A binder for this site on a MerR DNA-binding transcriptional regulator from Actinomycetes faces a mixed chemical problem. The target's helices set aromatic and aliphatic side chains right beside arginines, a lysine and a glutamate, so covering the oily surface means coming close to charges of both signs.

Target sequence: MARPSASFTIGQVAQRTGLSVHTLRFYEKEGLFATEVRRIRGNRVYGEKDLDWLHLCTRLRASGMPLTAIREYAALVKEGPTTLPARLALLHTHQQRIVSQIEELSSCSALIARKVALYEEQLAVGGDDPLLPSESRPGTTPASPPS

Starting design, a 65-residue minibinder: PPPFAGFSPEEQRRHLRAMRRAKRNGDDDEFLALFLQAMSGDDDDDGEFEAVYDYIKEFMRAQAQ

In silico complex, binder last:
């Protein structure tokens, strides 16, 4: 049995998306919605597709897509299906950037894992600070890891 | 509550100039962050939002030439 389409106020959308009401109004004024925001008796009315769109925007922003690119993407969607190749190109550019970010984070993770292993080994062997041996400890000195 | 609550007149002008620079540079993320700092609370009054948005856009337009 098909369910009727839900509709939401701006306050309900803010609650569901984690975006502030001011951010939602800003998004509308700056062309970040892919479809015109409907109004009934002067009040904004949102549908499920608007929530799906805003969740997508939130993920794109969290992964580093600038708002200018999201505005361009929204404009392409609004124009209709003739823009599919341009939408694909835009998203491929962002995908390549995400892949580069994953590679960079993986490299950082490997470096940190080596440092963690070093300190775990030092704690297992003696408990002394690797950079300040206990036999000559007049005061606390900041630790430097071995090379 | 009025926009730029707690800003001195000098702080307000610096903030507006920063917003213009962000828009001129195409940095919409910085523009949004600065705009939200100028808004007071999470107000449901669309009229106050529209007035503040229009004020800021007019300020940026006047300072361009």
């Amino acid at each position: 049995m098909a369910r009727p389409s839900a509709s939401f106020t701006i306050g309900q959308v803010a609650q569901r998306t984690g975006l502030s009401v001011h951010t939602l109004r800003f998004y509308e004024k700056e062309g970040l919605f892919a479809t015109e925001v409907r109004r009934i008796r002067g009040n904004r009315v949102y549908g499920e597709k608007d929530l799906d769109w805003l969740h997508l925007c939130t993920r794109l922003r969290a992964s580093g897509m600038p708002l200018t690119a999201i505005r361009e993407y929204a404009a392409l969607v609004k124009e209709g299906p003739t823009t599919l190749p341009a939408r694909l190109a835009l998203l491929h550019t962002h995908q390549q950037r995400i892949v580069s970010q994953i590679e960079e984070l993986s490299s950082c993770s490997a470096l940190i894992a080596r440092k963690v292993a070093l300190y775990e080994e030092q704690l297992a062997v003696g408990g002394d600070d690797p950079l300040l041996p206990s036999e000559s400890r007049p005061g606390t000195t900041p630790a430097s890891p071995p090379s | 509550p009025p926009p730029f609550a707690g800003f001195s007149p000098e702080e307000q002008r610096r903030h507006l100039r920063a917003m213009r620079r962000a828009k001129r540079n195409g940095d919409d993320d910085e523009f949004l962050a600065l705009f939200l700092q100028a808004m007071s609370g999470d107000d449901d009054d669309d009229g106050e939002f529209e007035a503040v948005y229009d004020y800021i856009k007019e300020f940026m337009r006047a300072q361009a030439q």

All structures and binding outcomes here are computer predictions, and none is a measurement.

At the start, the binder's second helix rests on target H22, F26 and L67. A loop then passes target R25, and the third helix meets target R25, F26, K29 and E30. Each candidate is made from the parent sequence, the best design so far, and compared with it. Edits carry forward only when they improve on that parent.

Good or bad for predicted binding: S40->M in the second helix with I56->V in the third?

Result: Very bad, by prediction. In the parent, binder S40 only grazes target H22, and I56 has no lasting contact. The candidate cannot be placed reliably on the target, and those sparse contacts do not explain why.

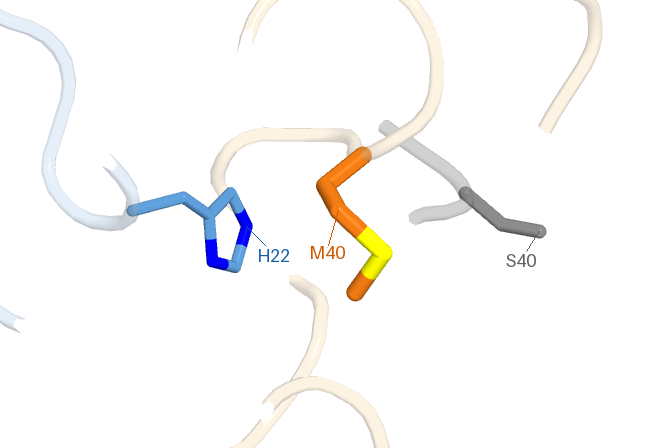
S40->M near target H22, with the old side chain gray, the new one orange and target residues blue. Each close-up shows one of several predicted models, with close polar atoms joined by dashes; the text follows the consensus of the predictions, so the two can differ.

What do E50->Q and Y53->R, both in the third helix, do to the modelled strength of the complex?

Result: They weaken it greatly in the model. Binder E50 forms a salt bridge with target K29, while Y53 lies against that lysine and hydrogen-bonds to target E30. No dependable pose remains. Removing an acid and adding a base beside a lysine may be costly, though the effects cannot be separated.

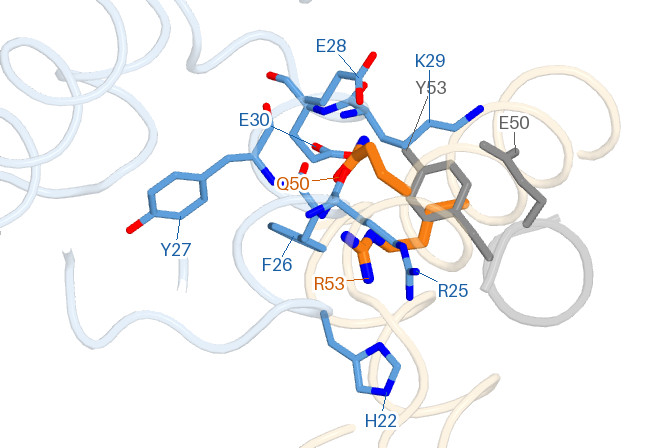
E50->Q and Y53->R, overlaid on the parent's pose near target F26, K29 and E30.

Can you predict how F49->Y, in the third helix, affects complex formation?

Result: Complex formation is predicted to be strongly disfavoured. Binder F49 nestles against target R25, F26 and K29. Tyrosine instead touches target H22 and R25 and hydrogen-bonds to the backbone of F26. The new bond apparently cannot repay the lost packing against F26 and K29.

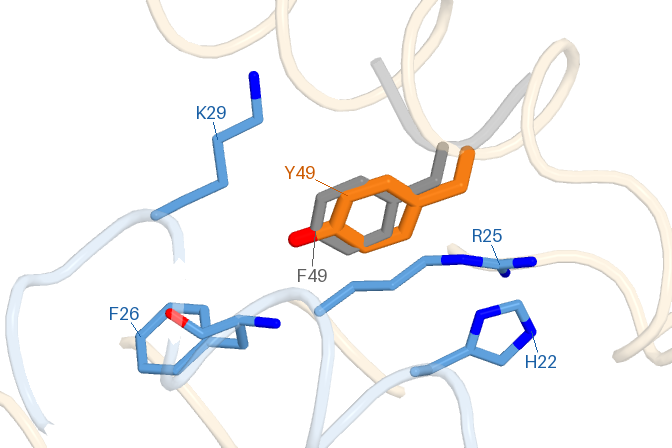
F49->Y among target H22, R25, F26 and K29.

Is L32->K, in the second helix, good or bad for predicted binding?

Result: The prediction is very bad. Binder L32 covers target F26 and L67, and with lysine there the model finds no convincing arrangement. A likely reason is that this oily patch loses its hydrophobic partner with nothing to replace it.

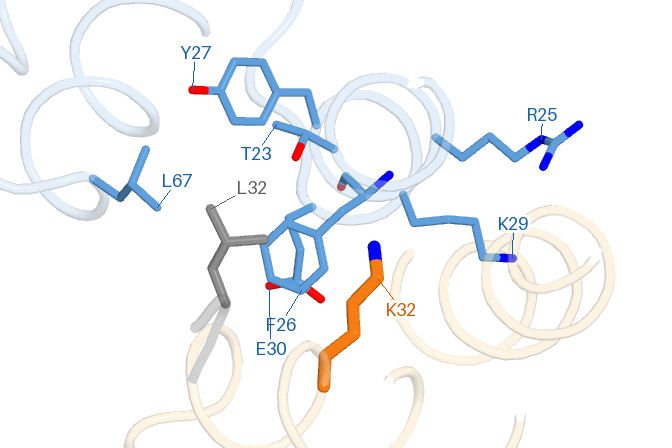
L32->K, superimposed on the parent's pose near target F26, E30 and L67.

What does I56->V alone do to the computed strength of the complex?

Result: It is predicted to strengthen it, and V56 joins the parent sequence. Neither side chain at this third-helix position keeps contact with the target, so the interface offers no explanation. Trimming one carbon might change how the binder's own helices fit together.

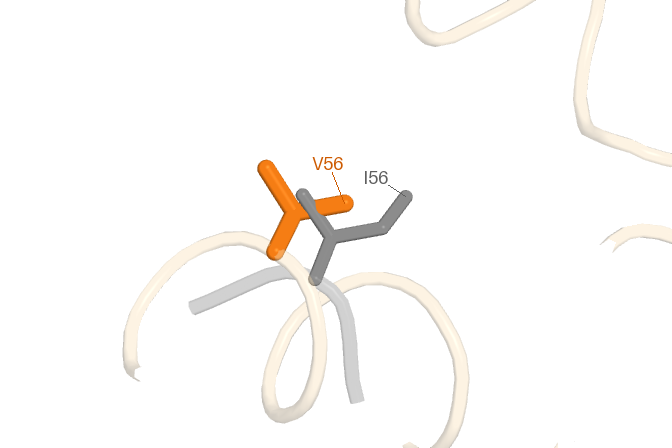
I56->V, with no target residue near enough to draw.

What outcome would you predict for complex formation with L32->K and A33->L, neighbours in the second helix?

Result: Complex formation is predicted to be favoured, and both edits carry forward. The pose shifts. Binder L33 covers target F26 and L67, which alanine did not steadily touch, while K32 stays against F26 and forms a salt bridge with target E30. Binder E30 now pairs with target R61 and D29 with target R71, while D28 leaves target L67 and T68.

Leucine seems to take over the old job of position 32, freeing lysine to reach an acid. That could explain why L32->K fares differently here, although this parent also carries V56 and A33->L is not tested alone.

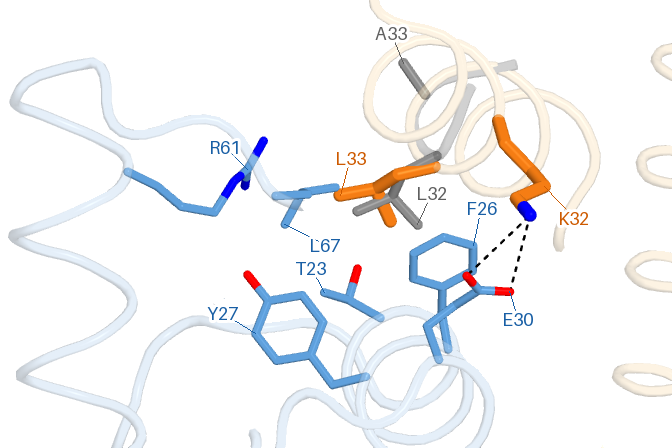
L32->K and A33->L beside target F26, E30, R61 and L67.

Good or bad for modelled binding: D45->N in the loop with F49->L in the third helix?

Result: Very bad in the model, which yields no trustworthy pose. In the parent, binder D45 makes a backbone hydrogen bond to target R25, and F49 sits against target R25, F26 and K29. Asparagine keeps the backbone, so the lost aromatic ring is a natural suspect, but the lost charge could also matter.

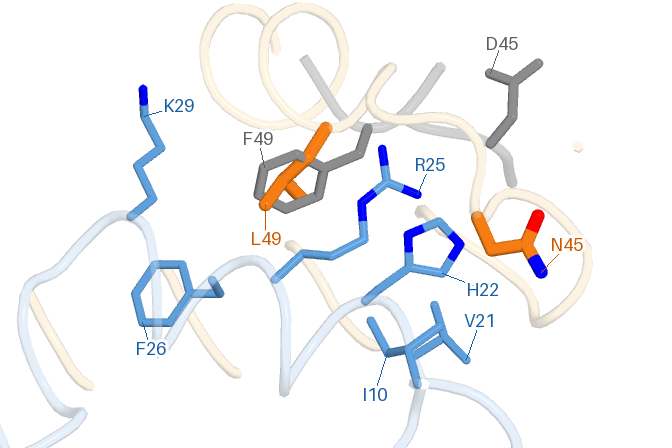
D45->N and F49->L near target H22, R25, F26 and K29.

What does E50->R, in the third helix, do to the predicted strength of the complex?

Result: The computed complex is much weaker. The salt bridge to target K29 disappears, and arginine finds no steady partner. New packing by binder D44 on target V21 and D46 on target R25 does not compensate. A positive side chain probably suits this basic surface poorly.

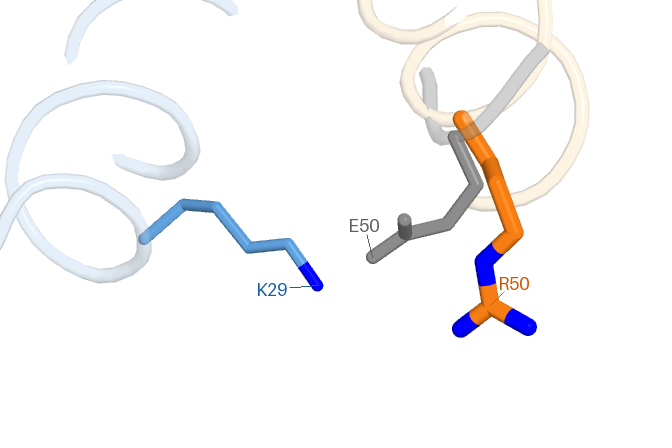
E50->R beside target K29.

How would you expect D44->L, in the loop, to affect complex formation?

Result: Complex formation is expected to be strongly disfavoured. Leucine keeps the backbone hydrogen bond to target R25 and adds contact with target H22. However, binder D45 loses its own bond to R25, and F49 comes away from target F26. The aspartate may help hold the loop in place near this positive surface.

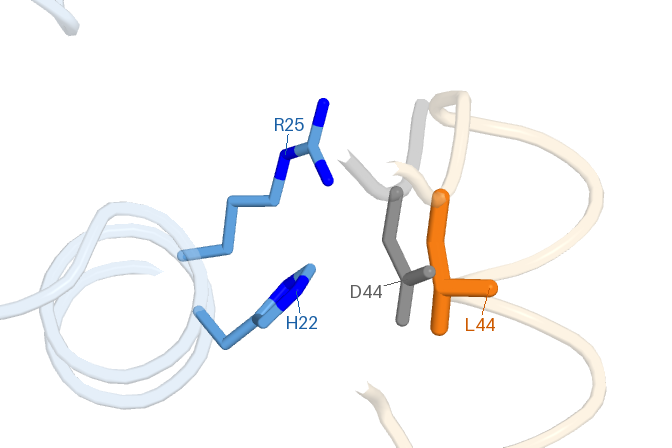
D44->L next to target H22 and R25.

Is D46->L, early in the third helix, good or bad for computed binding?

Result: Very bad, the model predicts. Binder D46 forms salt bridges with target R25 and R44, and the leucine candidate has no reliable placement. An uncharged side chain cannot pair with these arginines, which plausibly accounts for the loss.

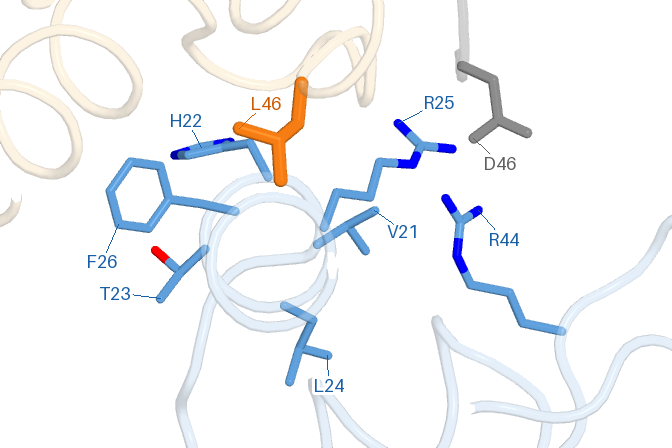
D46->L, laid over the parent's pose near target R25 and R44.

What does E50->Y do to the modelled strength of the complex?

Result: It is predicted to weaken it greatly. Tyrosine leans on target K29 but gives up the salt bridge, and added contact between binder L33 and target T23 does not make up for it. With both a base and an aromatic faring badly, this third-helix position appears to need its negative charge.

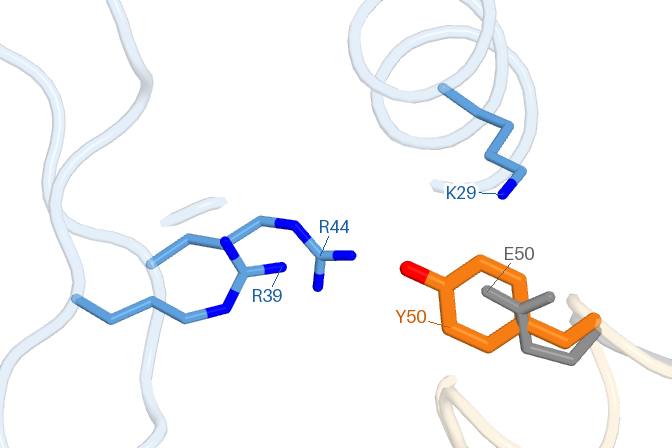
E50->Y with target K29, R39 and R44.

Can you predict the effect on complex formation of D44->R in the loop with Y53->F in the third helix?

Result: Complex formation is predicted to be heavily disfavoured. Binder R44 keeps the backbone bond to target R25 but brings like charge to that region. Binder F53 retains the packing on target F26 and K29 and touches target E30, but lacks the hydroxyl that hydrogen-bonded to it. Either change could be responsible.

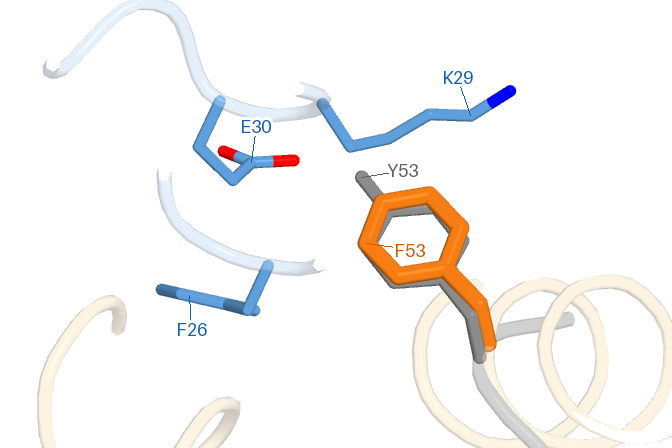
Y53->F against target F26, K29 and E30.

Good or bad for predicted binding: K32->N in the second helix?

Result: Very bad, as modelled. Asparagine still touches target F26 but cannot form a salt bridge with target E30. Binder L36 also loses F26, while D27 gains contacts with target P66 and L67. Lysine's length and charge both seem useful in this pose.

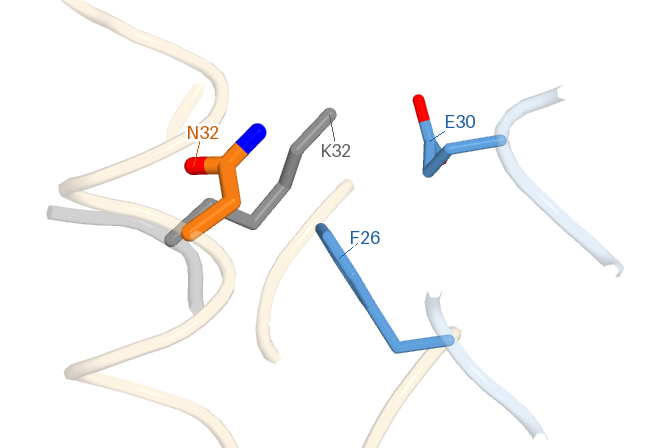
K32->N beside target F26 and E30.

What do E30->S and L33->S, in the binder's second helix, do to the computed strength of the complex?

Result: They are predicted to weaken it severely, and the pose becomes uncertain. In the parent, binder E30 pairs with target R61 and L33 covers target F26 and L67. Small, polar serine is ill-suited to either job, but the cost of each edit is unknown.

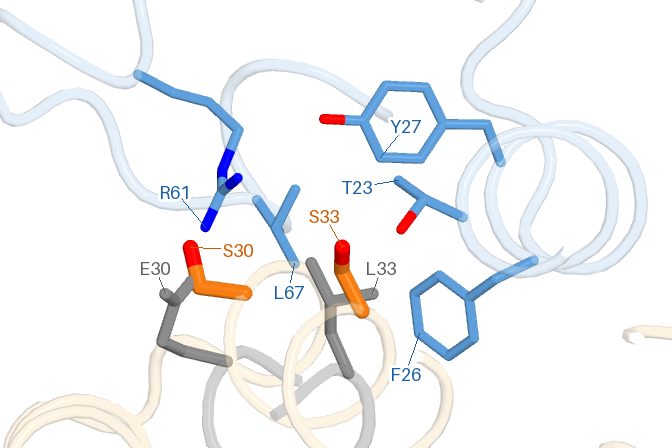
Binder E30->S and L33->S, overlaid on the parent's pose near target F26, R61 and L67.

What would you predict for complex formation with L33->F, in the second helix?

Result: Complex formation is predicted to be disfavoured. The ring keeps leucine's contacts with target F26 and L67 and also reaches target T23 and R61. Meanwhile, binder Q37 loses its hydrogen bond to T23, and D45 its backbone bond to target R25. The extra bulk may push neighbouring residues out of place.

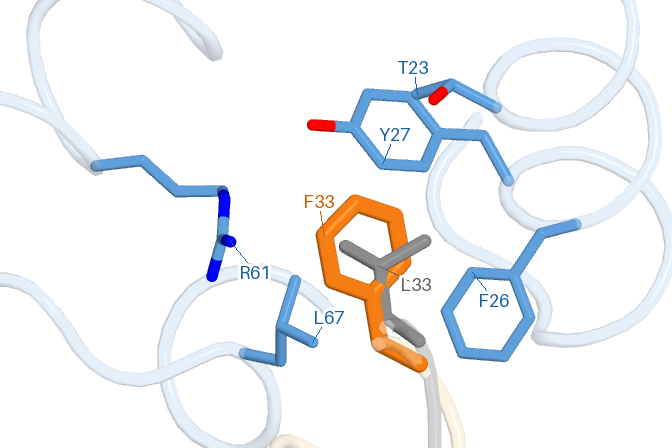
L33->F among target T23, F26, R61 and L67.

Is F49->R, in the third helix, good or bad for modelled binding?

Result: The prediction is very bad, with no credible pose. Arginine would replace the ring lying on target F26 with a positive charge between target R25 and K29. Taken with the tyrosine result, this suggests that the spot prefers a nonpolar ring.

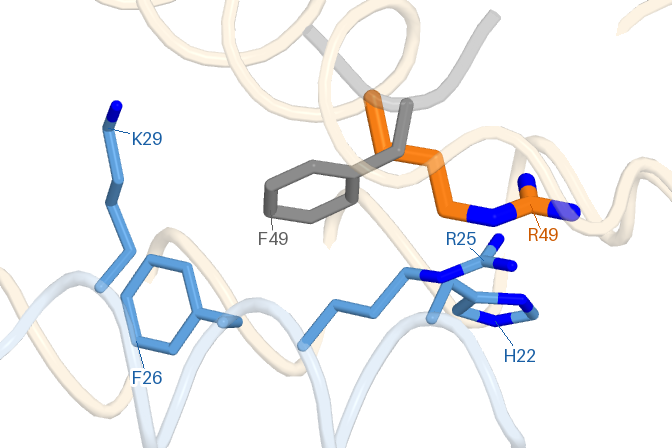
F49->R, superimposed on the parent's pose near target R25, F26 and K29.

What do Q37->M in the second helix and E50->R in the third do to the predicted strength of the complex?

Result: They weaken it greatly in the model, which cannot settle on an arrangement. Binder Q37 touches target H22 and hydrogen-bonds to target T23, a bond methionine is poorly equipped to make. E50->R removes the pairing with target K29 and is already very costly alone, so little can be concluded about methionine.

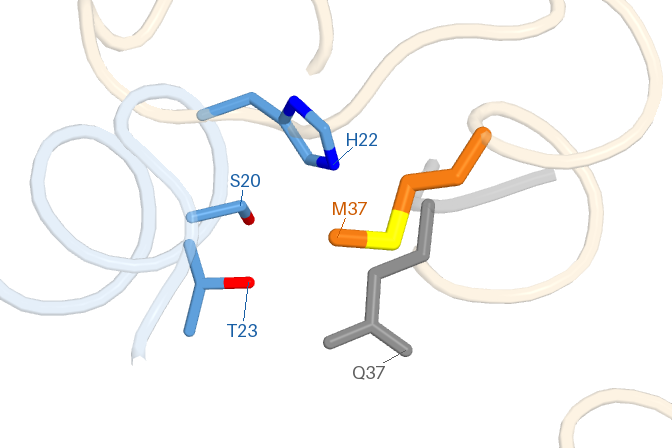
Q37->M, laid over the parent's pose near target S20, H22 and T23.

How would you expect A5->E in an early loop and D29->L in the second helix to affect complex formation?

Result: They are predicted to leave it essentially unaffected, so the parent stays. Position 5 has no steady target contact either way. Binder D29 touches target L67 and pairs with target R71, but sits near the like charge of target E30. Leucine spreads across target F26, E30, L67, T68 and R71, while binder L36 loses F26. Broader packing and relief from repulsion may roughly offset the lost salt bridge.

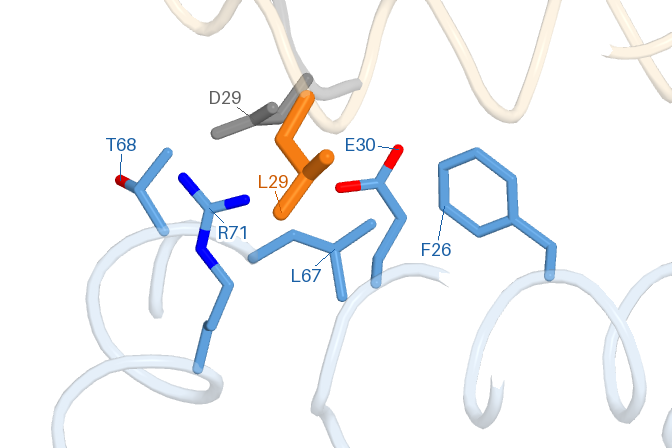
D29->L among target F26, E30, L67, T68 and R71.

Good or bad for predicted binding: S40->M in the second helix with D43->S in the loop?

Result: Good, by prediction, and both edits are kept. Methionine lies against target H22, as serine does in this parent, but offers more nonpolar surface. Binder S43 makes a backbone hydrogen bond to H22, where D43 had no steady contact. Binder D44 gains packing on target V21 and D46 on target R25, although D45 loses its bond to R25 and D46 its bridge to target R44.

A closer fit around H22 may explain the gain, but neither edit can be credited alone. S40->M also appears in the first candidate, so its effect may depend on the surrounding sequence and pose.

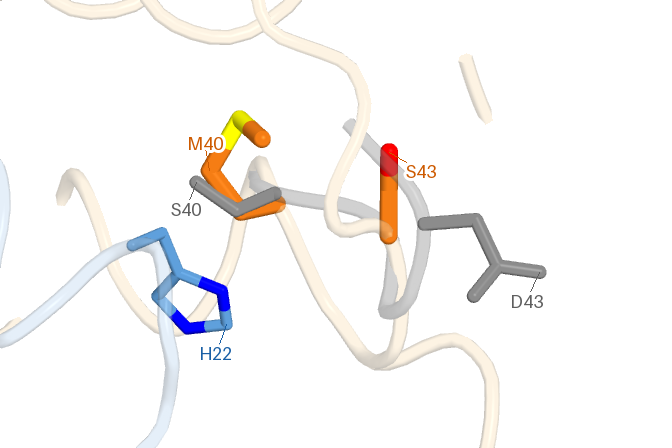
S40->M and D43->S beside target H22.

This candidate is the overall best, carrying L32->K, A33->L, S40->M, D43->S and I56->V. It is predicted to bind far better than the starting design, with a confidently modelled interface.

Final design: PPPFAGFSPEEQRRHLRAMRRAKRNGDDDEFKLLFLQAMMGDSDDDGEFEAVYDYVKEFMRAQAQ

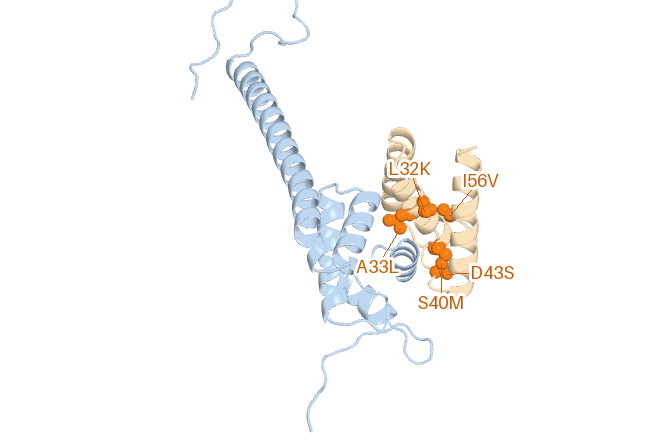
The whole final complex, with the target pale blue, the binder pale orange and side chains changed from the start as orange spheres.

The predictions favor a hydrophobic core on target F26 and L67, with leucine at binder position 33, phenylalanine at 49, and support from L36 and Y53. Around it they favor complementary charges: binder K32 facing target E30, binder D46 facing target R25, and binder E50 facing target R25 and K29. Aspartate is also preferred at loop position 44.

Less firmly, since their edits come in pairs, they support binder E30 against target R61, hydrogen bonds from binder Q37 to target T23 and Y53 to target E30, and binder M40 with S43 at target H22. Position 29 appears to accept aspartate or leucine, and valine helps at 56 without touching the target.

The predictions argue against placing positive side chains near target R25 and K29, trading the acids there for hydrophobic residues, enlarging L33 to a ring, adding a hydroxyl to F49, or leaving target F26 and L67 without a nonpolar partner.